A binder for this site on a flowering-plant (Mesangiospermae) histidine-containing phosphotransfer protein faces a mixed chemical problem. The largely helical surface sets nonpolar side chains among charged and polar ones, so covering the former risks stripping water from the latter without offering them new partners.

The target sequence was: MEIVAKLQKQFMDFISALYREFLQLQNLQDESNPDFVREVVSLFFVDSENLINNLTAALQQQVVDFKQVDSHVHQFKGSSSSIGAQRVKNACVAFKTFCEGKNIEGCVQCLQQVKHEYFLVKNKLETLMMLEKQILAAGGRIPDLS

The starting design, a 73-residue minibinder, was: GLDLDILGEDMSDEEFEAFMDALDAYDFDEEDYESEDERRAARYLDVAQLMRRRGRSKRMLRRVLKDIYRKIQ

The two are predicted to dock like this:
């Protein structure tokens, strides 16, 4: 009981550092699909790292295809939205502005900002998933975040 | 636009594939939405797009789409 309450508090403290939109994702998880949040978070990691690699390669080309860059950034914005990663989404919005202006230096700087925000939220999500696992292993329930 | 009312029905395999194809082709622009409810719906459908793009099964996607419909009513 005491260990469950301690883990639940750590979970709540950590989740409060995420955007409110992550709660929408948790609302889709239930007993019939108990791994849903973990599954979507895993898909987000794979998708995001593929997009980072594709953006890096696209910006290193002799002639930058800004339509291709914009397409990758748009996908990243969408996947960030799906998980509630607001800081990554906001960095993608700024990135699209530089892409529209064909500003290569601005795009390179925005890619670094997107990577920075992505790895910060990745670490938070990994910690959150670990806490969830520990609560369940200790016989507890995930706290209601509403 | 997308026909969201179909999400409230048991879609045939043909209807499901047509909806998922339309979803894959749909370009969500969240900045153009006028209400928080519309923005919330778009974010849920972004989840379905991510899952389709990463190769999740038809069974999983059907379940997710029904759950989304319940949340956006």
């Amino acid at each position: 009981m005491e260990i469950v309450a301690k883990l639940q508090k750590q979970f709540m403290d950590f989740i409060s550092a995420l955007y409110r939109e992550f709660l929408q994702l948790q609302n889709l998880q239930d007993e019939s699909n108990p791994d849903f949040v973990r599954e979507v978070v895993s898909l987000f990691f794979v998708d995001s790292e593929n997009l980072i690699n594709n953006l890096t390669a696209a910006l290193q080309q002799q002639v930058v295809d800004f339509k291709q860059v914009d397409s990758h950034v748009h996908q990243f914005k969408g996947s960030s939205s799906s998980i509630g990663a607001q800081r990554v989404k906001n960095a993608c919005v700024a990135f699209k502005t530089f892409c529209e202006g064909k500003n290569i230096e601005g795009c390179v700087q925005c890619l670094q900002q997107v990577k920075h925000e992505y790895f910060l939220v990745k670490n938070k999500l990994e910690t959150l998933m670990m806490l969830e696992k520990q609560i369940l292993a200790a016989g507890g329930r995930i706290p209601d975040l509403s | 636009g997308l026909d969201l009312d179909i999400l409230g029905e048991d879609m045939s395999d043909e209807e499901f594939e047509a909806f998922m194809d339309a979803l894959d082709a749909y370009d969500f622009d969240e900045e153009d939405y006028e209400s928080e409810d519309e923005r919330r719906a778009a974010r849920y459908l972004d989840v379905a797009q991510l899952m389709r793009r990463r190769g999740r099964s038809k069974r999983m996607l059907r379940r997710v789409l029904k759950d989304i419909y319940r949340k956006i009513q």

All structures and effects reported here are predictions from a structural model, plausible but not verified by measurement. Each trial made one or more substitutions in the binder and was compared with the parent sequence, meaning the best design up to that point.

In trial 1, incorporating Asp67Gln was predicted to boost affinity. Asp67, in binder helix 4, had placed a negative charge close to the target's Asp30. The neutral glutamine instead hydrogen-bonded to the backbone of target Asn27 and rested against Leu28. Relief of the repulsion and the new contacts probably both helped, and the substitution was carried forward.

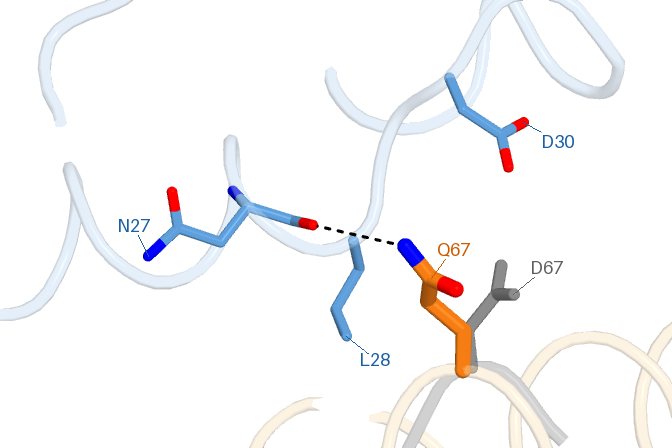
Asp67Gln is shown with target Asn27, Leu28 and Asp30, with the old side chain gray, the new one orange and target residues blue. Each close-up shows one of several predicted models, with close polar atoms joined by dashes; some don't hold up in repeat predictions, and the text doesn't count them.

When Leu50Tyr/Arg54Asn was made in trial 2, predicted binding went down. In helix 3, Leu50 had lain against target Leu43, Phe44 and Asp47; tyrosine kept Leu43, reached Ser79 and Ser82, and hydrogen-bonded to Asp47. Asn54 still touched target Leu43 but lacked the arginine's salt bridge to Asp47. That loss was a plausible cost, although the two substitutions were not separated.

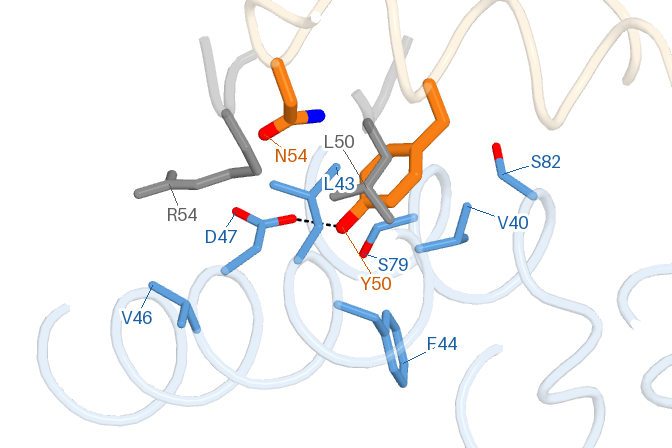
Leu50Tyr/Arg54Asn is shown with target Leu43, Phe44, Asp47, Ser79 and Ser82.

Trial 3 made the loop substitution Asp29Glu, and the modelled outcome was a decline in binding. Asp29 had formed a salt bridge with target Lys77, whereas glutamate merely leaned against that lysine. Since the charge was conserved, the extra methylene presumably put the carboxylate out of position.

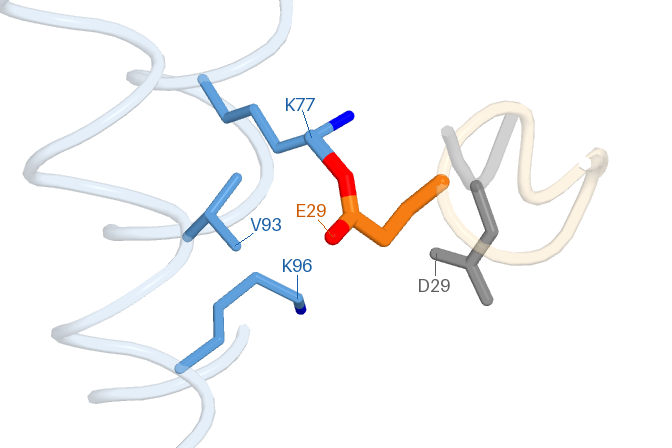
Asp29Glu is shown with target Lys77, Val93 and Lys96.

As a result of Arg54Ile in trial 4, a large amount of predicted affinity was lost. Arg54 had lain along target Leu43 and Asp47 and paired with the latter's charge. The variant could not be placed reliably on the target, so its contacts were unknown. Both replacements tried here removed the positive charge, suggesting that target Asp47 favored a cationic partner.

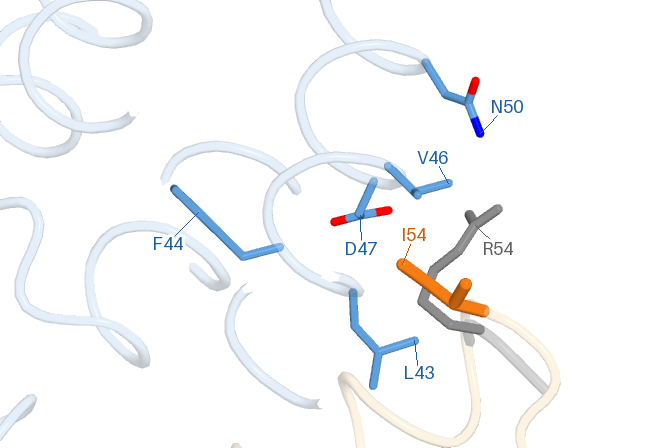
Arg54Ile is shown with target Leu43, Val46, Asp47 and Asn50.

In the Lys71Arg variant of trial 5, computed binding was about as strong as in the parent sequence. This helix 4 residue kept its contact with target Asn27 and added a hydrogen bond to its backbone. Meanwhile, binder Gln67 gained a hydrogen bond to target Asp30 but left Leu28. These changes appeared to balance, and Lys71 was retained.

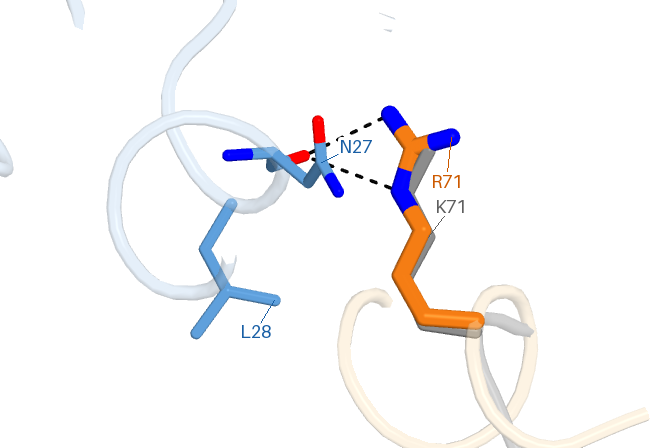
Lys71Arg is shown beside target Asn27 and Leu28.

Incorporating Tyr44Asp in trial 6 reduced predicted affinity. Tyr44, in helix 3, had covered target Gln24 and Leu28 and hydrogen-bonded to the Gln24 backbone. Aspartate scarcely reached either residue, and binder Ile68 also lost contact with Leu28. A short, charged side chain was probably a poor cover for this partly nonpolar patch.

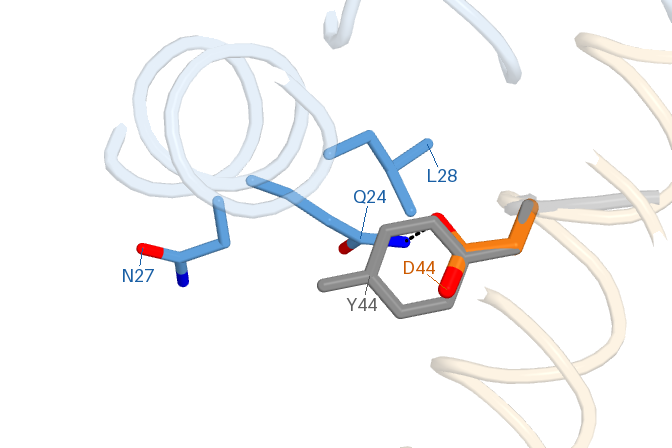
Tyr44Asp is shown with target Gln24, Asn27 and Leu28.

When Val64Ile was made in trial 7, predicted binding stayed about level. Either side chain at this helix 4 position sat against target Phe36, so the extra methyl group seemed to be tolerated. Binder Gln67 gained hydrogen bonds to target Asp30 and the Leu28 backbone without evident benefit, and Val64 was kept.

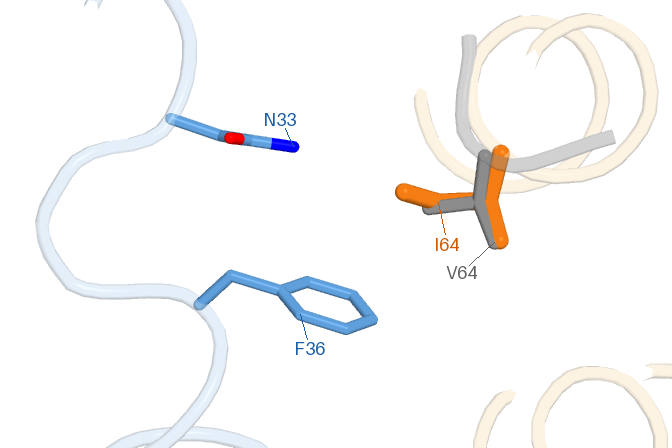
Val64Ile is shown beside target Asn33 and Phe36.

Trial 8 introduced Leu50Ile, and the computed outcome was a steep decline in binding. Leucine had fitted against target Leu43, Phe44 and Asp47, but no dependable bound arrangement emerged for its isomer. Isoleucine branches next to the backbone and reaches less far, so shape was a likelier cause than hydrophobicity.

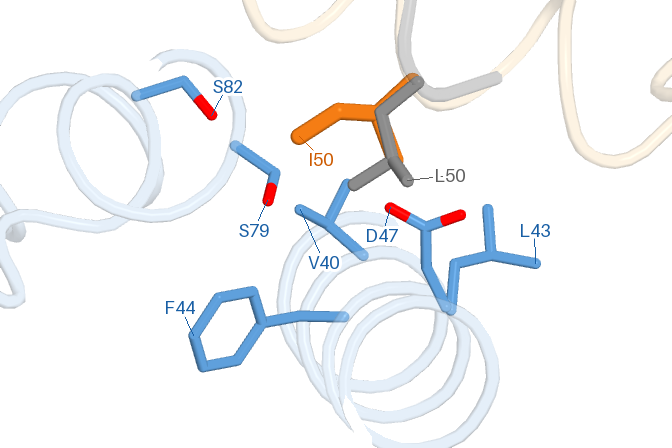
Leu50Ile is shown among target Val40, Leu43, Phe44 and Asp47.

With Tyr44Arg/Met51Tyr in trial 9, much of the expected affinity was lost. In the parent sequence, Tyr44 had contacted target Gln24 and Leu28, and Met51, also in helix 3, had contacted Phe36. The variant's position on the target was uncertain. A charge beside Leu28 or a rigid ring against Phe36 could each have been responsible.

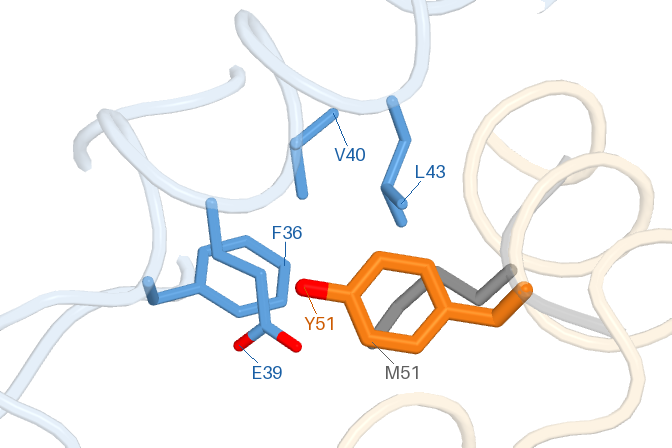
Met51Tyr is shown with target Phe36, Glu39, Val40 and Leu43, with the variant laid onto the earlier design's pose.

In the Ile68Val variant of trial 10, modelled binding was weaker than in the parent sequence. Ile68, in helix 4, had pressed against target Leu28, which the shorter valine only grazed. Binder Tyr44 also lost its hydrogen bond to the target's Gln24 backbone. Gains elsewhere, including a salt bridge from binder Asp27 to target Lys77, apparently did not compensate.

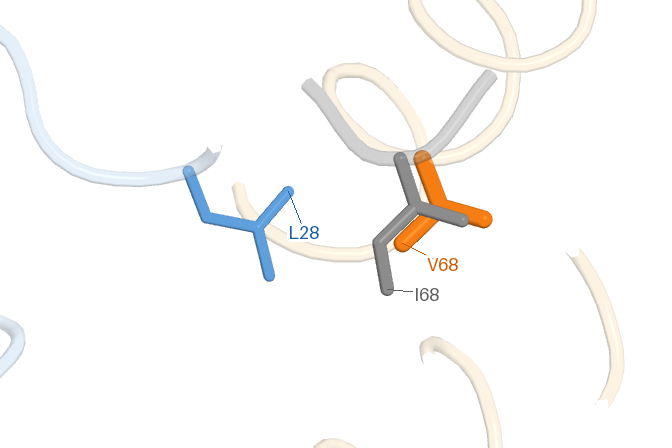
Ile68Val is shown beside target Leu28.

Incorporating Arg43Tyr/Arg56Ala in trial 11 was predicted to reduce affinity sharply. Arg43, in helix 3, had made a salt bridge to target Glu21 and a hydrogen bond to Gln24. Arg56, in a loop, had paired with target Glu39 and touched Leu43. The variant gave no trustworthy complex. Removing both cations from an acidic surface was probably costly, but their shares could not be assigned.

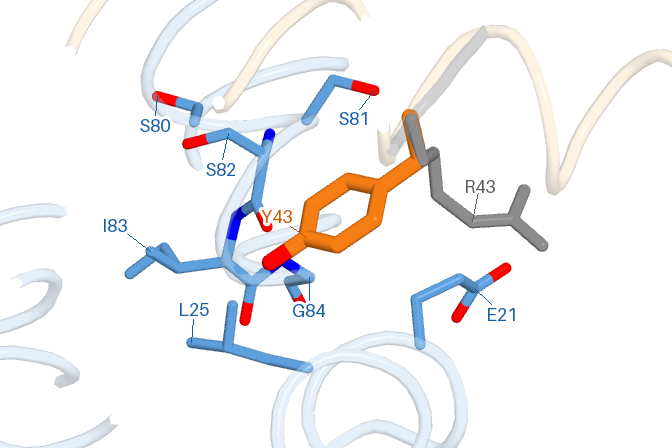
Arg43Tyr is shown with target Glu21, Leu25, Ser81 and Ser82, with the variant superimposed on the earlier design's pose.

When Ala18Glu/Met60Glu was made in trial 12, predicted binding went up. Position 18, in helix 2, had no persistent target contact before or after. Met60, in helix 4, had only brushed target Asn33 and Glu39, and Glu60 held no lasting contact. Elsewhere, binder Glu30 settled against target Lys89, and binder Val47 against target Leu28. The contacts did not clearly explain the gain, and both substitutions were carried forward together.

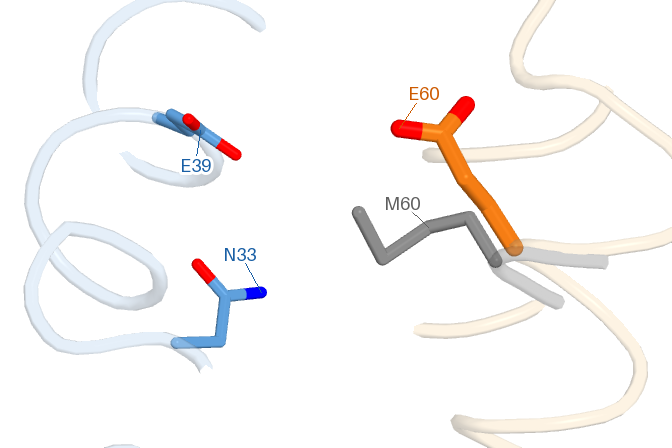
Met60Glu is shown with target Asn33 and Glu39.

Trial 13 introduced Leu50Phe, and the predicted outcome was essentially no change in binding. The ring kept contact with target Leu43 and Phe44, gave up Asp47, and reached Val40, Ser79 and Ser82. The salt bridge to target Lys89 passed from binder Glu30 to Asp29. This pocket thus seemed to accept greater bulk more readily than branching near the backbone. Leu50 was retained.

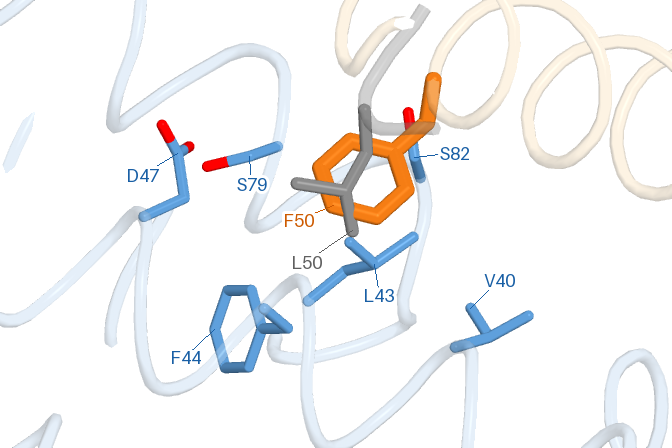
Leu50Phe is shown among target Val40, Leu43, Phe44, Ser79 and Ser82.

As a result of Asp46Gln in trial 14, predicted affinity was gained. Both residues, in helix 3, hydrogen-bonded to target Ser81 and touched Ser82, although glutamine gave up Gly78. Binder Tyr44 gained a hydrogen bond to target Asn27, while binder Arg40 and Arg43 lost some contact with Gln24. A neutral amide may have been cheaper to bury against the serines than a carboxylate. The substitution was carried forward.

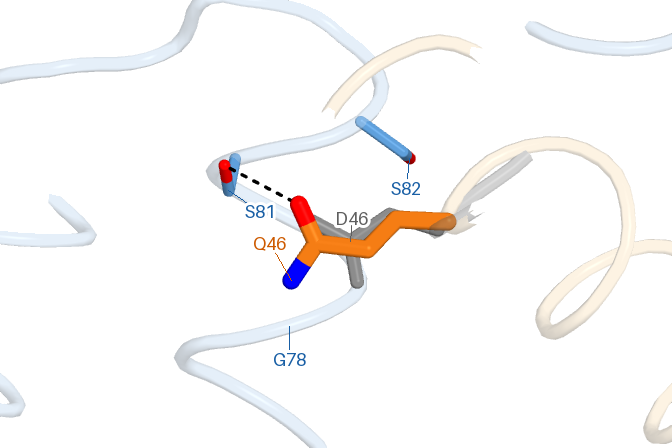
Asp46Gln is shown with target Gly78, Ser81 and Ser82.

In the Phe28Asp/Arg43His variant of trial 15, computed binding was weaker than in the parent sequence. Binder loop position 28 hardly met target Lys77 in either form. His43 stayed against target Glu21 but lost the arginine's hydrogen bond to Gln24, and binder Arg39 came near the like-charged target Arg20. The contacts pointed toward position 43, although an effect of Phe28Asp could not be excluded.

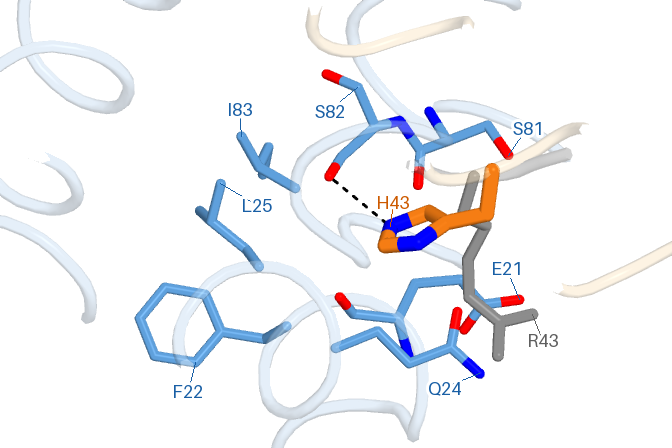
Arg43His is shown with target Glu21, Gln24, Leu25 and Ser81.

Incorporating Tyr44Gly in trial 16 lowered expected affinity. Glycine gave up the hydrogen bonds to target Asn27 and the Gln24 backbone and made only marginal contact with Leu28. Binder Arg43 also lost its hydrogen bond to Gln24, and binder Val47 left target Leu25. As with aspartate, the missing ring was the likely cause, and glycine may also have loosened the helix.

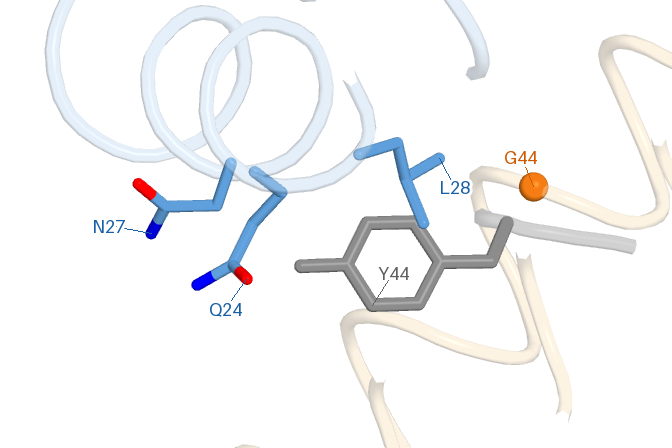
Tyr44Gly is shown with target Gln24, Asn27 and Leu28.

When Arg53His was made in trial 17, modelled binding went down. Arg53, in helix 3, had formed a salt bridge with target Asp47 while resting on Gln75. The shorter, mostly neutral histidine kept that Gln75 contact and added a hydrogen bond to it, which apparently did not repay the lost ion pair.

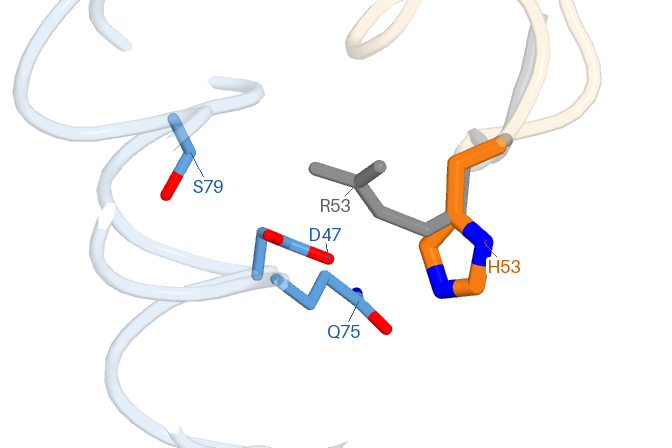
Arg53His is shown with target Asp47, Gln75 and Ser79.

The best design overall came from trial 14 and carried Ala18Glu/Asp46Gln/Met60Glu/Asp67Gln. It was predicted to bind far better than the starting design, and its interface was modelled with confidence.

Its sequence was: GLDLDILGEDMSDEEFEEFMDALDAYDFDEEDYESEDERRAARYLQVAQLMRRRGRSKRELRRVLKQIYRKIQ

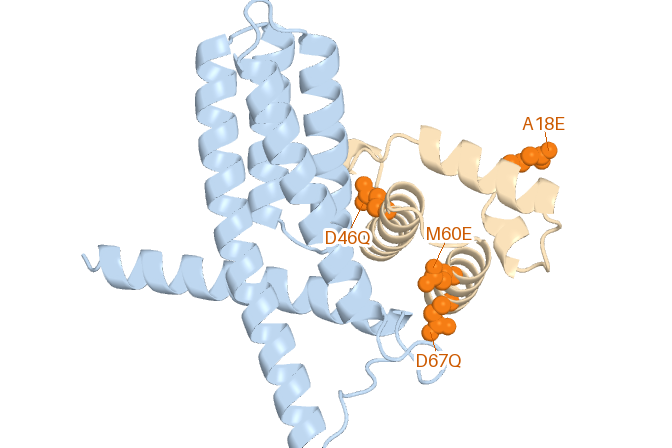
The whole final complex is shown with the target pale blue, the binder pale orange and the side chains that differ from the start as orange spheres.

The predictions favored a binder with a closely fitted nonpolar center on helices 3 and 4. Binder Val47, Leu50, Met51 and Val64 together covered target Leu25, Phe36, Val40, Leu43 and Phe44. Position 50 accepted leucine or phenylalanine, and position 64 valine or isoleucine. Over target Leu28, the preferred residues were isoleucine at 68 and tyrosine at 44, which also supplied hydrogen bonds.

Around that center, the predictions favored arginine at binder positions 53 and 54, facing target Asp47, and aspartate over glutamate at 29. Arginines at 43 and 56 also appeared useful, though they were changed only in paired substitutions. Neutral glutamine was preferred to aspartate at 46, against the target serines, and at 67, near target Asp30. The glutamates at 18 and 60 were supported only as a pair, and Glu60 ended up near the like-charged target Glu39. On the predicted evidence, the changes to avoid were isoleucine at 50, smaller side chains at 44 or 68, and removal of the arginines facing the target's acidic residues.